A nanobody against protein 12990_t:CDS:1 of Ambispora gerdemannii

The most distinctive residue of this site was an aspartate just past the end of a helix, where the starting nanobody gathered its CDR2 loop around a negative charge. It belonged to the target, 12990_t:CDS:1 from Ambispora gerdemannii, of which the sequence here may be a single domain. All structures and effects on binding described below came from computational prediction, and none was measured in the laboratory.

Target sequence: MPEQSVTPSNSVYDAQHEEIDIFLESIKNKPILEQKQKLGDRLFPKVKATVKSLGMKAQASKVTIILLDTDDLRELAHSMNDPDRFKVKVEAAVAKIATGSIAAK

Starting nanobody: DVQLVESGGGVVQPGGSLRLSCVASGYTFGIYSMGWYRQAPGKEREKVAHITIGGRTDYADSAKGRFTISRDESKNTVYLQMNSLRPEDTAAYYCRADVLLRRRAYWGQGTLVTVSS

Predicted starting complex, target first:
Amino acid sequence: MPEQSVTPSNSVYDAQHEEIDIFLESIKNKPILEQKQKLGDRLFPKVKATVKSLGMKAQASKVTIILLDTDDLRELAHSMNDPDRFKVKVEAAVAKIATGSIAAK
Amino acid sequence: DVQLVESGGGVVQPGGSLRLSCVASGYTFGIYSMGWYRQAPGKEREKVAHITIGGRTDYADSAKGRFTISRDESKNTVYLQMNSLRPEDTAAYYCRADVLLRRRAYWGQGTLVTVSS
Repeated sequence: MPEQSVTPSNSVYDAQHEEIDIFLESIKNKPILEQKQKLGDRLFPKVKATVKSLGMKAQASKVTIILLDTDDLRELAHSMNDPDRFKVKVEAAVAKIATGSIAAK
Repeated sequence: DVQLVESGGGVVQPGGSLRLSCVASGYTFGIYSMGWYRQAPGKEREKVAHITIGGRTDYADSAKGRFTISRDESKNTVYLQMNSLRPEDTAAYYCRADVLLRRRAYWGQGTLVTVSS
């Protein structure tokens, strides 16, 4: 069986996104709430780290459930390996809390 | 733990309206979504309507065009406005809250809706 050859930098990037695709495949036939629960488990540590690194005053659990309120779980899942895009998503979710669009309590 | 208390059920004639309310208390911080389910005697409990933390709504086919789910975030309260009621809407109506990250669903005690002439 021939193996695909990739450069070291490309192979790390490809492996991260391939792992996300494998994960998404593993949950695609589950009820939507269960899909969101499983993605939420992966999102939470990333959200926590991002909130801390940006110096934001928001609860990671709240930000995570706001992010999960989307029709495009694939795009959200892959954003975990795109730091600039993920930071934008976290900032937007925090802003929803701050404007009172979502209860802060 | 989340506590849910429903109100607004009653007896109404066909074509009438009712507004159900559900007040959440306890660990409301983690609620991702709230919704309404109903169960008629001898039948399985079925979804009626659902609203997420961001206000996105979803309705069962039987509810579309007649029922409206809404929320008052300041009161941790969700409403189901039921219009054009029919005898087949007769059921116990239950509020449900989903705390996604804890993998928990919470249920209220139910409120009875009877539609009869």

Numbering is sequential along each chain and follows no antibody scheme. The aspartate was the target's D69, which formed hydrogen bonds with the binder's T52 and G54 and a salt bridge with its R56. Beside it lay two helical stretches of the target, L33 to D41 and S61 to L68, both touched by the binder's Y32, L100 and L101. Every swap was in the binder, and each variant was built on and compared with the reference, the best design so far. Swaps were carried forward only when they improved on it.

The first variant combined G54Y in CDR2 with L100D in CDR3 and was a much poorer predicted binder. G54 had bonded through its backbone to the target's D69, while L100 had rested against L33, K36, Q37 and L68. No reliable binding pose emerged. A ring might have crowded the turn, or a carboxylate might have been costly among largely nonpolar contacts, but the pairing could not distinguish these explanations.

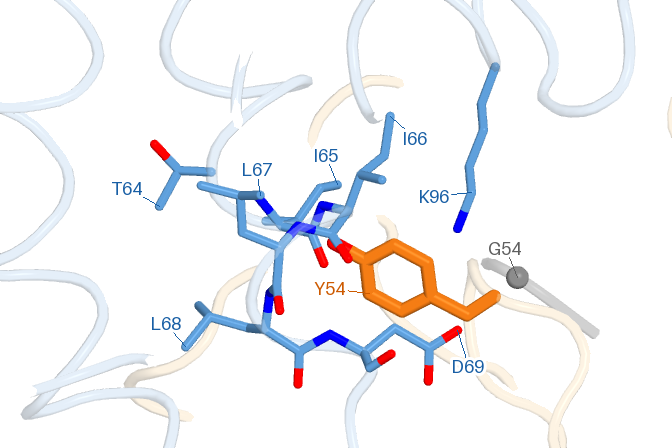
G54Y laid onto the reference pose near target I65, L68 and D69, with the old side chain gray, the new one orange and target residues blue. The close-ups each come from a single predicted structure, whose polar contacts are dashed; the discussion ignores those that don't recur across predictions.

Y32N, in CDR1, gave a far poorer predicted binder. The tyrosine had lain against the target's L33, K36, I65, L68 and D69 and hydrogen-bonded to K36. With asparagine the complex could not be modelled with confidence, probably because a short amide cannot span both helices as the ring did.

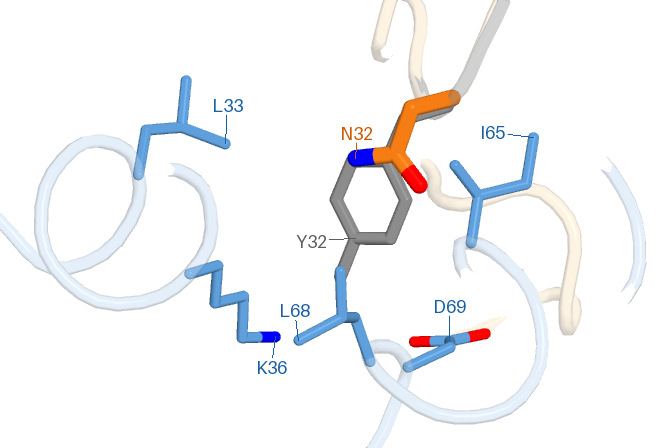
Y32N laid onto the reference pose, with target L33, K36, I65, L68 and D69.

With F29Y and I31M together in CDR1, the nanobody was a poorer predicted binder. Y29 kept the phenylalanine's contacts with the target's Q59 and K62, including the backbone hydrogen bond to K62, but lost K105. M31 only grazed I65, as the isoleucine had. Nearby, the binder's Y32 gained a hydrogen bond to D69 and lost its packing on I65. That looser packing may have mattered, though neither swap could be singled out.

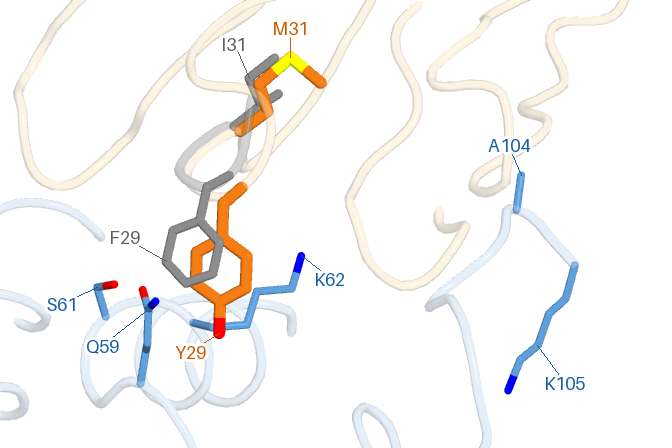
F29Y and I31M, with target Q59, S61, K62 and K105.

Pairing G54T in CDR2 with L100F in CDR3 produced a much poorer predicted binder, for which no dependable pose was found. Threonine put a branched side chain where the glycine backbone had approached the target's D69. Phenylalanine kept position 100 hydrophobic, but its rigid ring may have fitted badly between L33 and L68. Either could have been responsible.

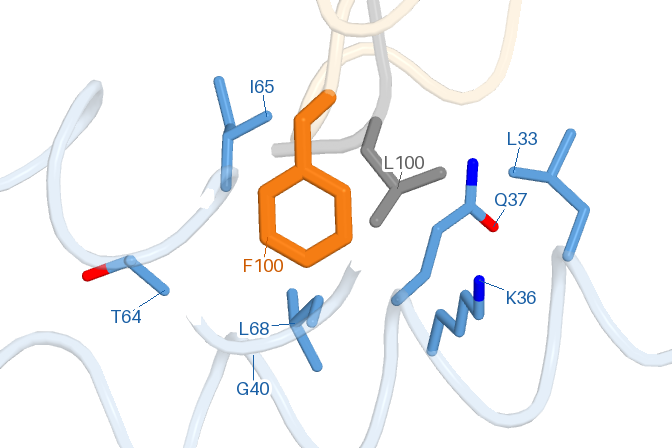
L100F, with target L33, K36, Q37 and L68.

The CDR2 swap I53Y was enough alone to make a far poorer predicted binder. Isoleucine had nestled against the target's K62, I65, I66 and I102, a mostly aliphatic patch. The tyrosine variant had no convincing pose, which suggested too little room there for a long, flat side chain with a polar tip.

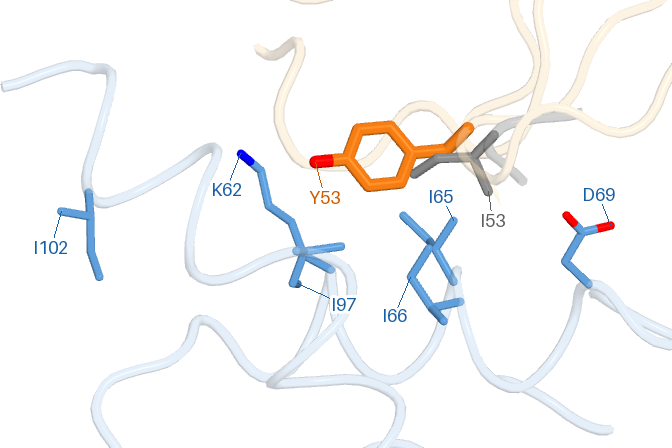
I53Y, with target K62, I65, I66 and I102.

R96K, at the base of CDR3, left the nanobody an essentially unchanged predicted binder. Arginine had only brushed the target's L33, and lysine made no lasting contact, while the binder's Y32 picked up a hydrogen bond to D69. Exchanging one positive residue for another at this margin seemed to matter little, and the swap was not kept.

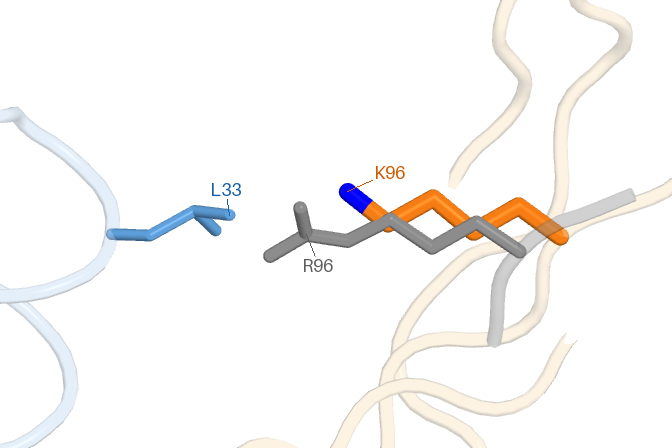
R96K, with target L33.

A much poorer predicted binder came from Y32W in CDR1. Tryptophan preserved aromatic character but replaced the tyrosine that had bonded to the target's K36 and fitted among L33, I65 and L68, and its pose was uncertain. Since asparagine had also fared badly, the position appeared to need tyrosine's particular dimensions, its hydroxyl, or both.

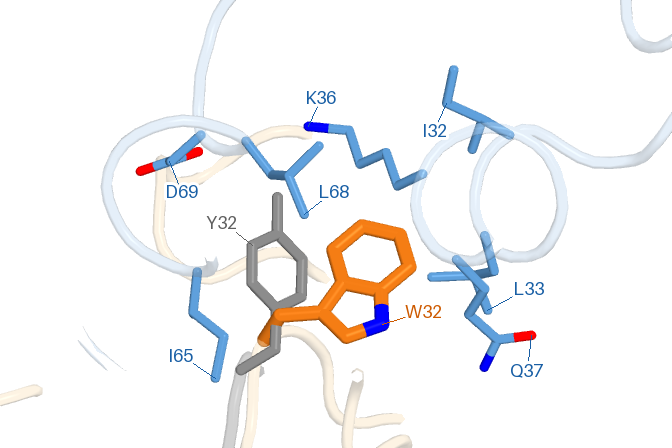
Y32W, with target L33, K36, I65, L68 and D69.

The variant carrying G30A in CDR1 and R56E in CDR2 was a far poorer predicted binder and could not be placed reliably. G30 had hardly touched the target's I65, whereas R56 had formed salt bridges with D69 and D71. Repulsion between glutamate and those aspartates was the likelier explanation, although the alanine was not tested separately.

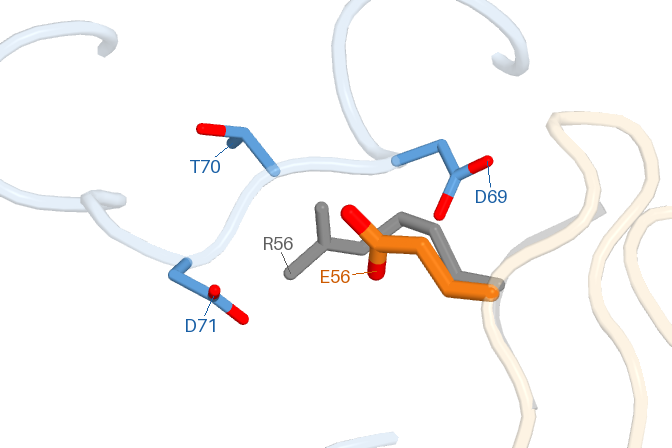
R56E laid onto the reference pose, with target D69, T70 and D71.

F29Q in CDR1, together with T52H in CDR2, made for a much poorer predicted binder. F29 had covered the target's Q59, K62 and K105, and T52 had hydrogen-bonded to D69. The pair yielded no trustworthy pose. Glutamine gave up the ring's broad nonpolar face, and histidine was perhaps too large to reproduce the threonine's bond, but their shares of the loss were unknown.

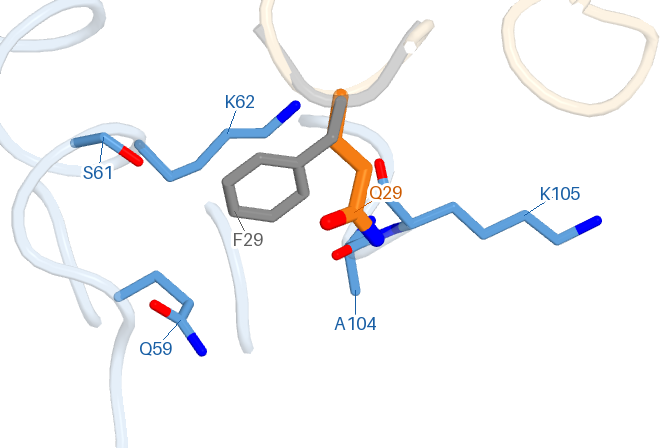
F29Q laid onto the reference pose, with target Q59, K62 and K105.

With G55A in CDR2, the design was neither a better nor a poorer predicted binder. Alanine, like glycine, only skimmed the target's D69, and a new contact appeared between the binder's framework residue E73 and the target's A103. The turn apparently had room for a methyl group here but gained nothing from it, so glycine stayed.

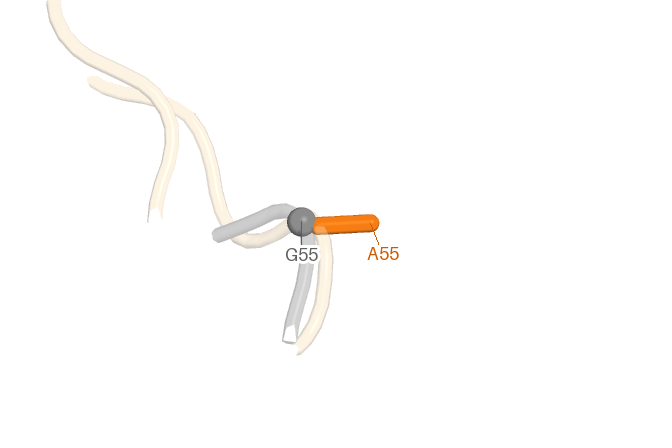
G55A, with no target residue close enough to be drawn.

L101Y in CDR3 resulted in a far poorer predicted binder. Leucine had sat between the target's helices, against G40 on one and S61, T64 and I65 on the other. A helical glycine leaves a shallow hollow that a neighbouring side chain can fill. Tyrosine gave no credible pose, possibly because it overfilled that hollow or buried its hydroxyl without a partner.

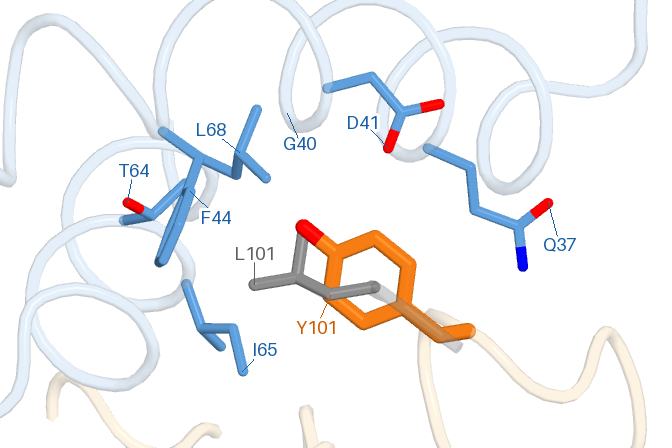
L101Y, with target G40, D41, F44, T64 and I65.

When I53L in CDR2 was combined with L100W in CDR3, the outcome was a much poorer predicted binder with an unresolved pose. Leucine moved the branch point of the side chain that had faced the target's I65 and I66. Tryptophan added considerable bulk where L100 had met K36 and Q37. The larger change was the natural suspect, but neither was isolated.

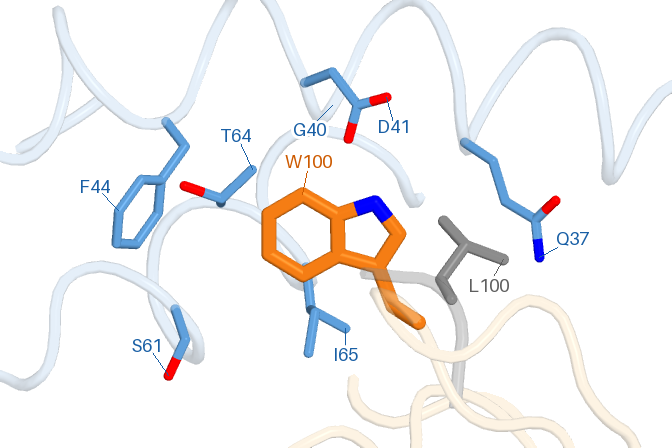
L100W, with target Q37, G40, D41, T64 and I65.

H50Y in CDR2 and R103N in CDR3 together gave a far poorer predicted binder. Position 50 had no persistent target contact before or after. N103 still touched the target's Q37 but lost the arginine's salt bridge to D41, and shedding a like charge near K38 evidently did not compensate. Elsewhere, binder Y32 gained a bond to D69 but left I65, L100 left L33, and F29 lost its backbone bond to K62. The missing salt bridge was a plausible cause, though H50Y could have disturbed the loops indirectly.

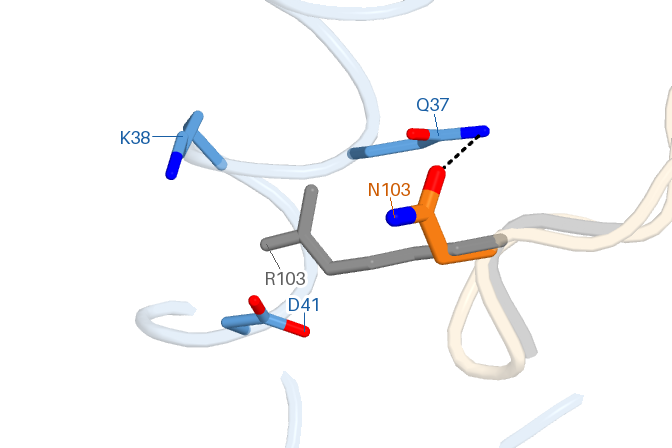
R103N, with target Q37, K38 and D41.

On its own, L100A in CDR3 made the nanobody a much poorer predicted binder. A methyl group could hardly replace leucine's contacts with the target's L33, K36, Q37 and L68, and the model settled on no firm pose. This implied that the side chain contributed real packing.

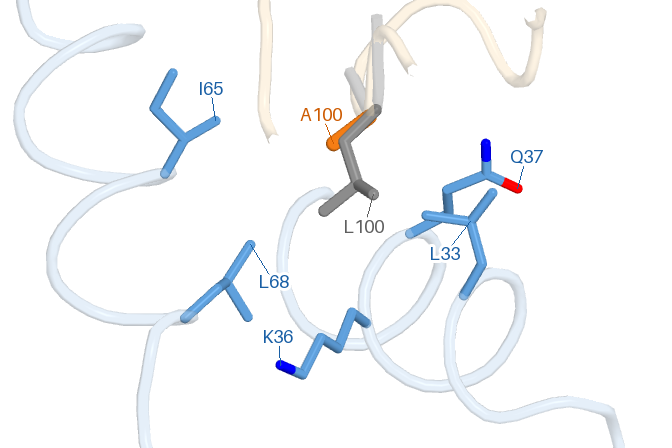
L100A, with target L33, K36, Q37 and L68.

L100V, at the same position, was a poorer predicted binder than the reference. Valine held a pose and still touched the target's Q37, but it lost L33, K36 and L68, and the binder's F29 lost its backbone bond to K62. The drop was milder than with alanine, consistent with a side chain of suitable chemistry but insufficient reach.

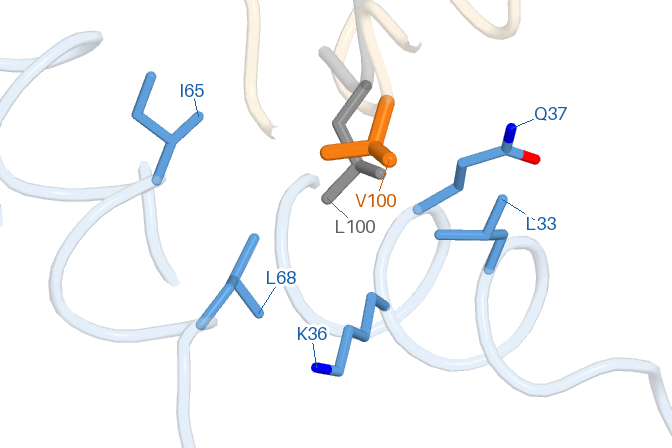
L100V, with target L33, K36, Q37 and L68.

I53V in CDR2 combined with L100I in CDR3 gave a better predicted binder. V53 kept the target's I65, I66 and I102, gave up K62 and touched D69. I100 kept K36 and Q37 but not L33 or L68. These contacts did not explain the gain, and neither swap could take the credit alone, though both preserved branched aliphatic chemistry. The variant became the reference, carrying both forward.

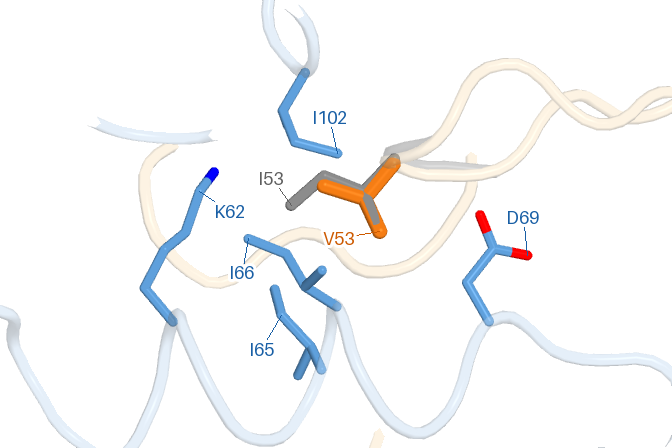
I53V, with target K62, I65, I66, D69 and I102.

Adding G30D in CDR1 yielded a better predicted binder than that new reference. Glycine had grazed the target's I65, and aspartate lightly touched both S61 and I65. The binder's I100 gained contact with L33, while V53 lost D69. With no salt bridge from the aspartate to account for it, the benefit may have been indirect, perhaps a steadier loop or slightly different seating. D30 joined V53 and I100 in the reference.

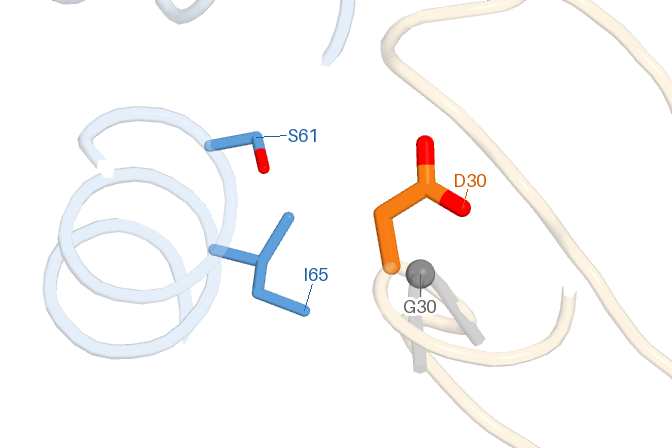
G30D, with target S61 and I65.

The combination of V53S in CDR2 and L101F in CDR3 was a far poorer predicted binder. Valine had packed against the target's I65 and I66, whereas serine made only glancing contact with that patch. F101 retained all of leucine's partners and added F44, but the binder's F29 lost its backbone bond to K62. Lost hydrophobic packing at 53, a ring displacing the nanobody at 101, or both could have outweighed the added contact.

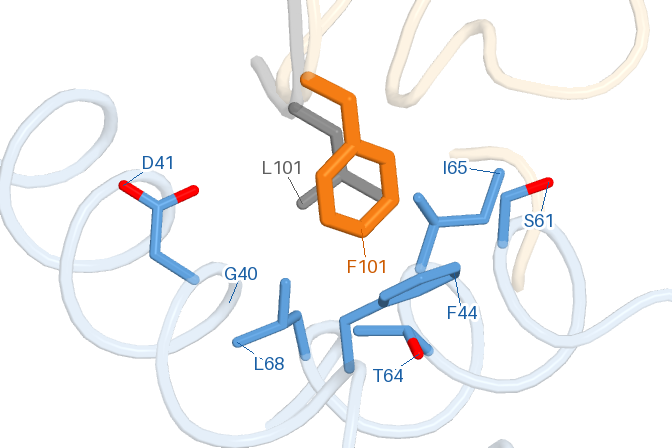
L101F, with target G40, F44, S61, T64 and I65.

I100T in CDR3 left a much poorer predicted binder, without a secure pose. Isoleucine had lain against the target's L33, K36 and Q37. Threonine shares its branching but is shorter and polar, so branching alone apparently could not satisfy this position.

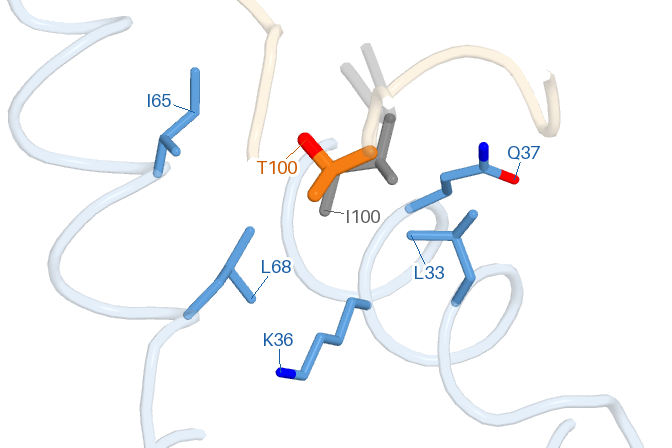
I100T, with target L33, K36, Q37 and L68.

The best design overall carried G30D, I53V and L100I. It was a far better predicted binder than the starting nanobody, and its interface was modelled with confidence.

Final nanobody: DVQLVESGGGVVQPGGSLRLSCVASGYTFDIYSMGWYRQAPGKEREKVAHITVGGRTDYADSAKGRFTISRDESKNTVYLQMNSLRPEDTAAYYCRADVILRRRAYWGQGTLVTVSS

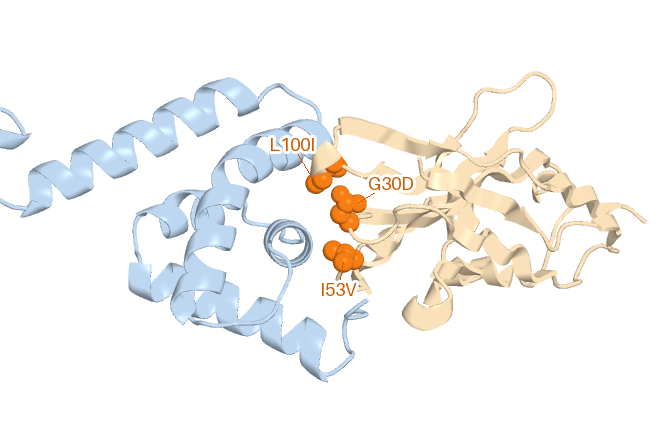
The final complex, with the target pale blue, the binder pale orange and the side chains that differ from the start as orange spheres.

The predictions favored a binder that laid closely fitting side chains across the target's helices and met the flanking aspartates with complementary polar groups. Y32 was central, spanning the helices and, in the final design, hydrogen-bonding to the target's K36 and D69. Position 100 favored a full-sized aliphatic residue, isoleucine or leucine, against L33, K36 and Q37. Leucine suited position 101 over G40, and valine or isoleucine suited position 53 against I65 and I66. At the edge, the best design kept F29 against Q59 and K62, and aspartate was preferred to glycine at position 30.

On the polar side, the favored designs kept the binder's T52 and G54 bonded to D69, R56 paired with D69 and D71, and R103 paired with D41, although these were only ever changed alongside another swap. The predictions argued against replacing Y32 with asparagine or tryptophan, putting tyrosine at 53 or 101, and using a short or polar residue at 100. Less directly, they discouraged aromatic rings at 100 and a negative charge facing D69 and D71. Throughout, modest adjustments of shape fared better than added bulk at the core of the interface.